Student: What kind of surface does this antibody Fv cover on its target, the glycine cleavage system H protein from Bacteroidota?

The target sequence is: MKYSKEHTWVTIEGDTATVGISHFAQQQLGDIVYVDVESVGTTLAQDAIFGTIEAIKTVSDLFMPIAGEVVAFNEELLQHPEKVNKHPYTEGWIIKIKPTQPQEYDLLLSEEEYNELYAQV

The starting design is: VH: EVQLVESGGGLVQPGGSLKLSCAASGFTFSDSSMNWVRQAPGKGLEWVARIRNKLYNYDTYYADSVKDRFTISRDDSKNTAYLQMNNLKTEDTAVYYCARTEYGFFSSTIYWGQGTLVTVSS VL: QTVVTQEPSLTVSPGGTVTLTCGSSTGAVGGGYLENWVQQKPGQAPRGLIGSTRHRESGTPARFSGSLLGGKAALTLSGVQPEDEAEYYCLLYYGSLWVFGGGTKLTVL

Co-folded model of the target and the binder:
Amino acid sequence: MKYSKEHTWVTIEGDTATVGISHFAQQQLGDIVYVDVESVGTTLAQDAIFGTIEAIKTVSDLFMPIAGEVVAFNEELLQHPEKVNKHPYTEGWIIKIKPTQPQEYDLLLSEEEYNELYAQV
Amino acid sequence: EVQLVESGGGLVQPGGSLKLSCAASGFTFSDSSMNWVRQAPGKGLEWVARIRNKLYNYDTYYADSVKDRFTISRDDSKNTAYLQMNNLKTEDTAVYYCARTEYGFFSSTIYWGQGTLVTVSS
Amino acid sequence: QTVVTQEPSLTVSPGGTVTLTCGSSTGAVGGGYLENWVQQKPGQAPRGLIGSTRHRESGTPARFSGSLLGGKAALTLSGVQPEDEAEYYCLLYYGSLWVFGGGTKLTVL
């Protein structure tokens, strides 16, 4: 699992990657009430906006950790957005993508590096 | 208020040694990675070395240009980072800065000291 | 050996718009790579401007914006002021290493 500085995580399994927000990000945002993804079927560059996430007090953009074609949205989040808070790395996944620049993954933050930056300080 | 204050610079002959200090205040020093960055006269910024915190075993990293000659260290009880410079060369002449980044969710800040001059000359 | 490439110099008129770029020899620059954009005026210590891709530090004027553009990091100045005449460095992060670009000297004429 790797992390961007925009607080998205990504895991790759075969030719498909799964993307969500970190535990740190969901703590900082608070209770999630809505997740909006209209990018399914599009190809997006690294750091492009793929959707938005709404908490009680704020709305935040969701950024691609690596370039890819967005192939799925987690539709469970339409009725159960709290899964992002409760299980951000499992049931709270947001999109699945087919990476177009897989070398970008190797250059993201490791879990150790991400935690040194954001969870420790 | 975050402050980084470098000291220990001066004039030294080629082959000599110096030890630089970076005294830190205004943040939890023991949780932070620390970096040394140098700038030769009329030149750009060059990263020199990094030391991680205790959680990451104080792991150290060096630019190739200083590897095996320079040693970064820290003393968390004194809120101080150090750069031991051995076998100094004329190309090591530079202003030496300590620096660190404070990472926030919505913003990040890089903090710089004012620098200390090291002159390596016959 | 990673090389970070910036334009050596750029010129812009007061009130104009200029974009500085930052490329890496290892490939496209992503948001995970970019640590900071740093400003330095003659005889002064460096000053951070933008953390990561786009997050302005406190005190950074709104005319400075950061982005990713065509596989490079970009710093755009809109409505350039005479005091923006300085040297600008991008700083990349590579698995606990820092790599500075060569710097861009911005001249405001």

Tutor: It covers a patch of helices, strands and loops where hydrophobic side chains lie among charged, mostly acidic ones. The structures and outcomes here all come from computation, and none is a laboratory measurement. Binder residues carry HC for the heavy chain or LC for the light chain, and the rest belong to the target. Numbering runs sequentially along each chain.

Student: The first round is HC F106L, in CDR-H3, where the phenylalanine has no stable contact with the target. What happens?

Tutor: The change is predicted to improve binding, and this variant becomes the current lead. The leucine makes no lasting contact either, and LC Y93 loses its packing against L109, so the contacts don't explain the gain.

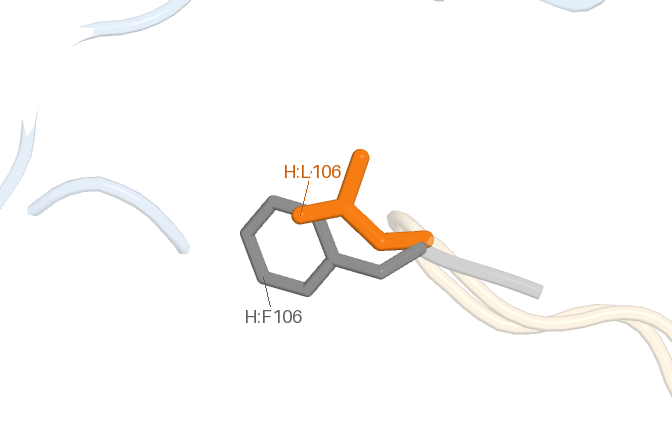
HC F106L is shown with the old side chain gray and the new one orange; target residues, blue in close-ups, are too distant to appear here. Only one of the repeated predictions is pictured each time, with dashes for its possible hydrogen bonds; only those that persist from model to model count as bonds in the text.

Student: What about HC S33Y + HC F105V? The CDR-H1 serine grazes E116. The CDR-H3 phenylalanine nestles against H7, F24, A25, Q28 and L29, and its backbone hydrogen-bonds to H7.

Tutor: Predicted binding is far weaker, and the binder can't be placed reliably. Valine may be too small for that largely hydrophobic patch, or tyrosine may crowd E116, but the pair doesn't separate these effects.

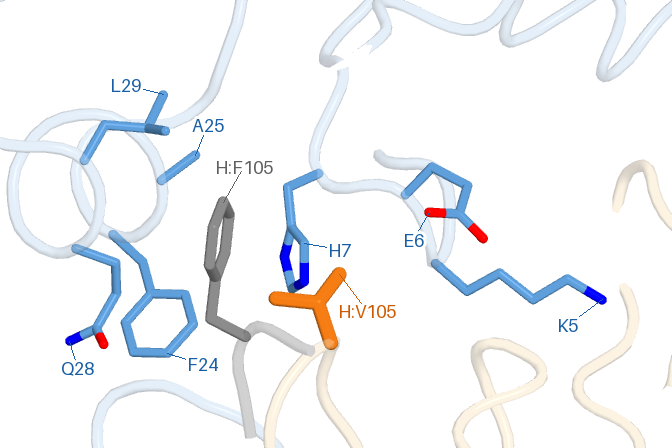
HC F105V is laid onto the earlier design's pose, near target residues including H7, F24, A25, Q28 and L29.

Student: And HC F105T alone, replacing that same ring beside F24 and L29?

Tutor: It is predicted to impair binding severely, again leaving no trustworthy pose. This time the position is isolated. A short, polar threonine probably can't cover the surface that the aromatic ring buries.

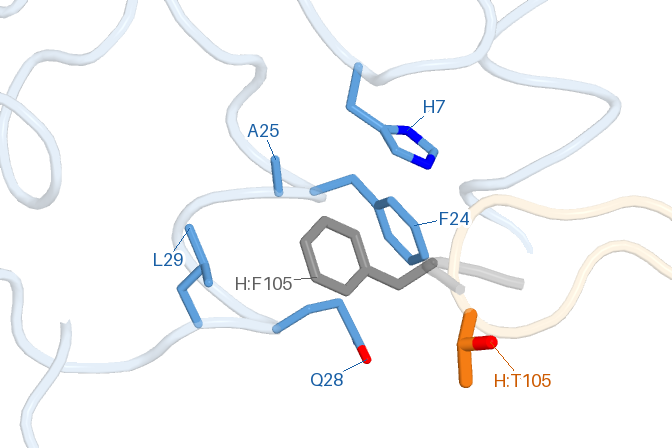
HC F105T is overlaid on the earlier pose with target H7, F24, A25, Q28 and L29.

Student: In the current lead, the backbone of LC G30, in CDR-L1, hydrogen-bonds to K5. How does LC G30L fare?

Tutor: It is computed to be highly unfavorable, with no dependable arrangement from which to read contacts. The loop may need a backbone shape that glycine adopts easily, or it may lack room for a side chain.

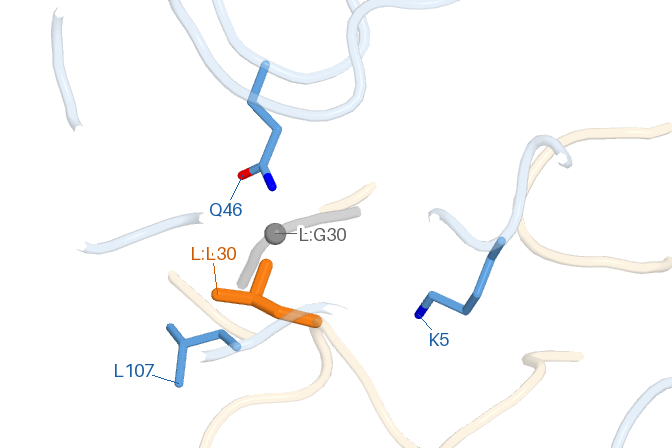
LC G30L appears with target K5, Q46 and L107.

Student: Next is HC Y56K + LC G30A. The CDR-H2 tyrosine rests on E112 and E116 and hydrogen-bonds to the E116 backbone, while the glycine has its bond to K5.

Tutor: Together they are predicted to weaken binding greatly, and the pose is uncertain. Lysine might seem suited to the glutamates, but it gives up the ring's flat surface, and even alanine may disturb CDR-L1. Either change could be responsible.

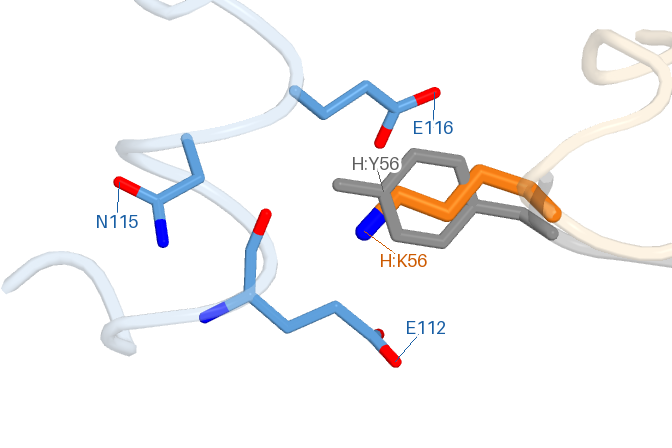
HC Y56K is placed on the earlier pose beside target E112, N115 and E116.

Student: What if the glycine that bonds to K5 becomes polar, with LC G30N?

Tutor: Predicted binding is much weaker, and no clear placement emerges. Since asparagine and leucine both do poorly, the likely problem is losing glycine's small size or flexibility, whatever the replacement's polarity.

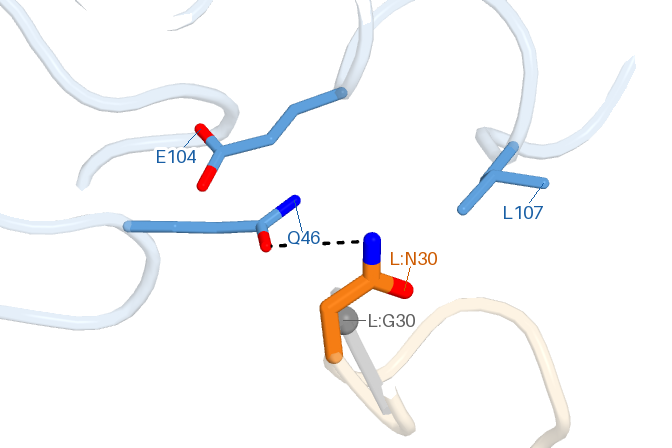
LC G30N is shown with target Q46, E104 and L107.

Student: HC Y56N changes only the tyrosine lying against E112 and E116. What is the result?

Tutor: That is predicted to impair binding, so the current lead stays. Asparagine only brushes E116, and although HC R52 gains packing there, this apparently doesn't replace the ring's contacts and hydrogen bond.

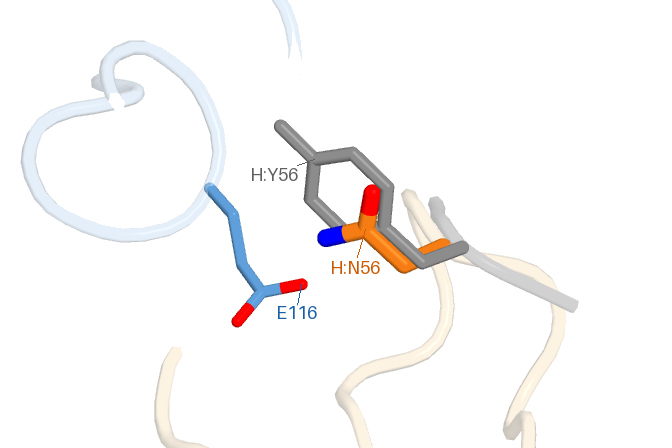
HC Y56N is shown near target E116, with the old binder laid onto the new pose.

Student: HC D31, in CDR-H1, makes only glancing contact with Q120. What does HC D31Y do?

Tutor: It is computed to be strongly unfavorable, and the complex has no reliable geometry. So light a contact doesn't explain so large a loss, though the added bulk or the lost charge might matter.

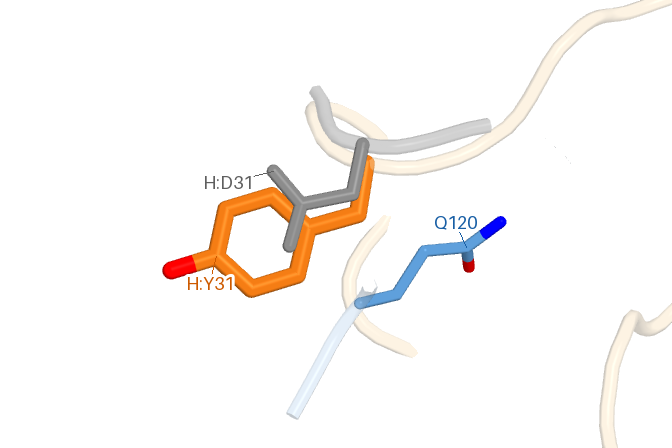
HC D31Y is superimposed on the earlier pose next to target Q120.

Student: LC G95, in CDR-L3, makes only glancing contact with E113. What does LC G95N do?

Tutor: It is predicted to strengthen binding and joins HC F106L in the current lead. The asparagine still just skims E113, but LC Y93 regains its packing against L109. The benefit may be indirect, through how the loop sits.

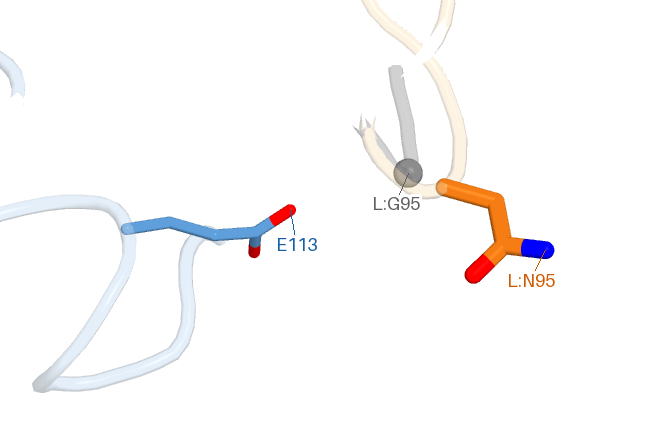
LC G95N appears beside target E113.

Student: HC Y56 now lies against E112 and E116 and hydrogen-bonds to the backbone of each. How about HC Y56D?

Tutor: Predicted binding is far weaker, with no credible pose. Like asparagine, aspartate lacks the ring and its reach. It also brings a negative charge toward the glutamates, which plausibly adds to the penalty.

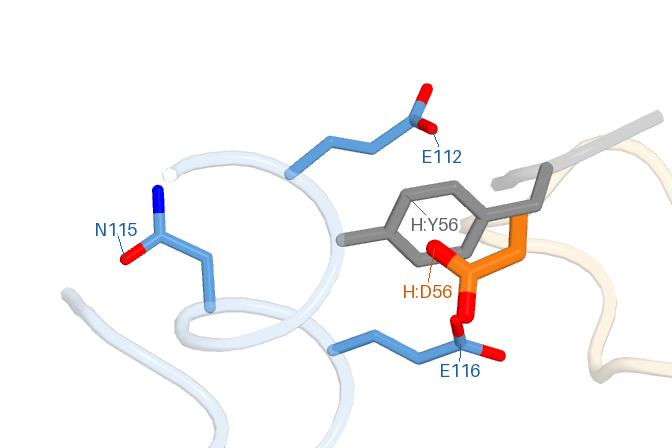
HC Y56D is laid onto the earlier pose with target E112, N115 and E116.

Student: Then comes HC S108Q + LC H55N. The CDR-H3 serine has no persistent target contact, and the CDR-L2 histidine hydrogen-bonds to E6.

Tutor: The pair is computed to be unfavorable and isn't kept. The glutamine lightly touches K5 and Y118, the asparagine doesn't hold E6, and HC R52 loses a salt bridge to E112. The lost polar contacts may outweigh the faint new ones, but neither change can be singled out.

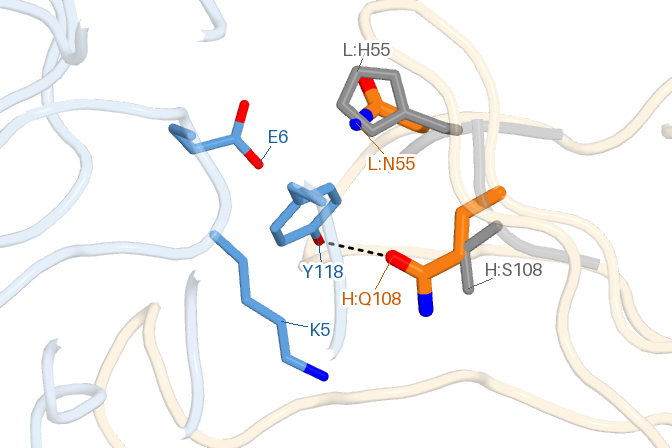
HC S108Q + LC H55N is shown with target K5, E6 and Y118.

Student: What about HC L106D + LC Y33L? In the current lead, the leucine just reaches E6 and H7, and the CDR-L1 tyrosine leans on L107.

Tutor: Predicted binding is stronger, and both changes are carried forward. HC D106 has no stable target contact, while LC L33 keeps the packing against L107 and adds a hydrogen bond from its backbone to K5. LC L34 now meets K5 and L109, and LC T53 hydrogen-bonds to K5. In exchange, LC R54 loses its salt bridge to D47 and its contact with F63, and LC H55 loses its bond to E6. The light chain seems to settle more closely around K5, though the credit can't be divided between the changes.

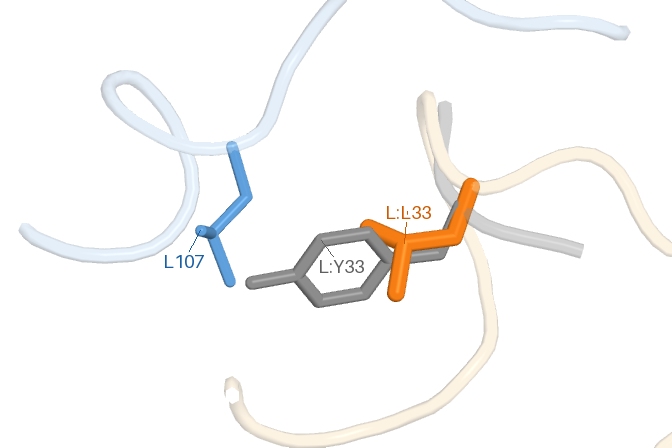
LC Y33L appears with target L107.

Student: LC G30 now sits at the fringe of K5, Q46 and D47. How does LC G30Q compare?

Tutor: It is predicted to weaken binding sharply, and the binder's position is unresolved. As with the other replacements here, the loop probably depends on glycine's compactness or backbone freedom, even when its direct contacts are slight.

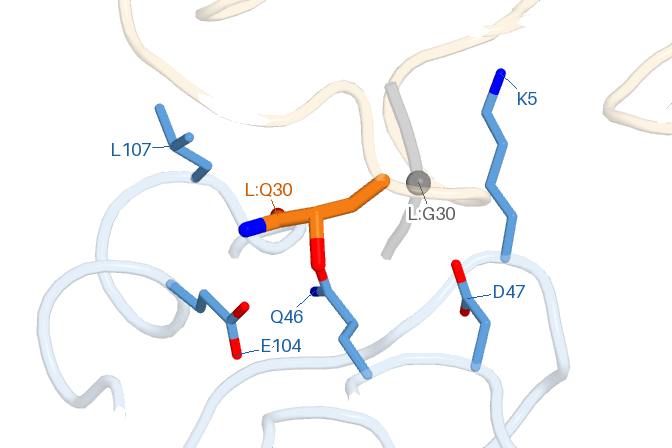
LC G30Q is shown among target K5, Q46, D47, E104 and L107.

Student: And HC T101I, at a CDR-H3 threonine with no regular target contact?

Tutor: That is computed to be very unfavorable, so the current lead stands. Isoleucine doesn't engage the target either, and the contacts offer no explanation. Perhaps the threonine supports the loop's shape.

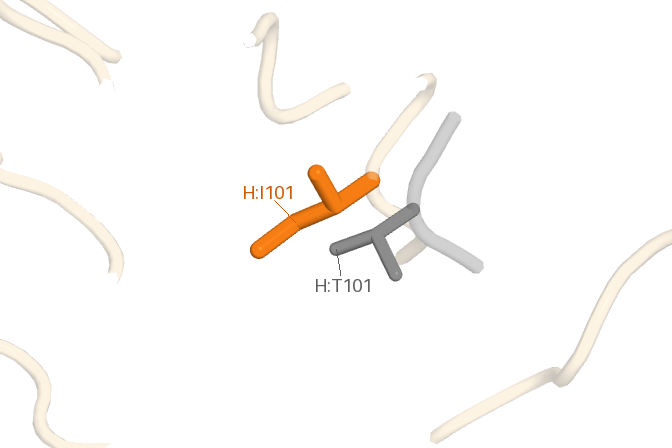
HC T101I is shown with no target residue near enough to draw.

Student: Which design is best overall?

Tutor: The one carrying HC F106D + LC Y33L + LC G95N relative to the start. Its predicted binding is far stronger than the starting design's, and its interface is modelled with confidence.

Its sequence is: VH: EVQLVESGGGLVQPGGSLKLSCAASGFTFSDSSMNWVRQAPGKGLEWVARIRNKLYNYDTYYADSVKDRFTISRDDSKNTAYLQMNNLKTEDTAVYYCARTEYGFDSSTIYWGQGTLVTVSS VL: QTVVTQEPSLTVSPGGTVTLTCGSSTGAVGGGLLENWVQQKPGQAPRGLIGSTRHRESGTPARFSGSLLGGKAALTLSGVQPEDEAEYYCLLYYNSLWVFGGGTKLTVL

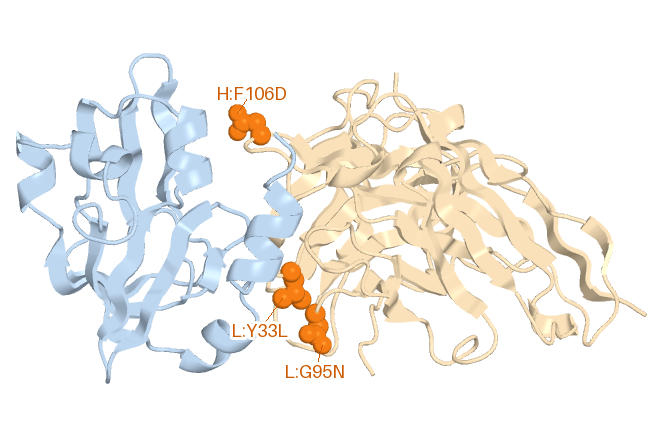
The whole final complex shows the target in pale blue and the binder in pale orange, with side chains that differ from the start as orange spheres.

Student: So what does this target want from a binder?

Tutor: The predictions favor aromatic rings at HC F105, over the patch around F24 and L29, and at HC Y56, against E112 and E116. HC R50 and HC R52 supply positive charge to that acidic stretch, and HC Y103 covers L117 and Y118, although no round tests these residues.

On the light chain, they favor surrounding K5 with a salt bridge from LC E35 and hydrogen bonds from LC T53 and the backbones of LC G31 and LC L33. Hydrophobic side chains at LC L33, LC L34, LC Y93 and LC Y94 cover the target's L107, L109 and L117, and asparagine is preferred to glycine at LC position 95. HC position 106 needs no ring.

They disfavor short side chains at HC positions 105 and 56, especially an acid at 56, and every replacement tried for LC G30. HC D31Y and HC T101I are also predicted to be costly, so a residue with little target contact isn't necessarily free to change.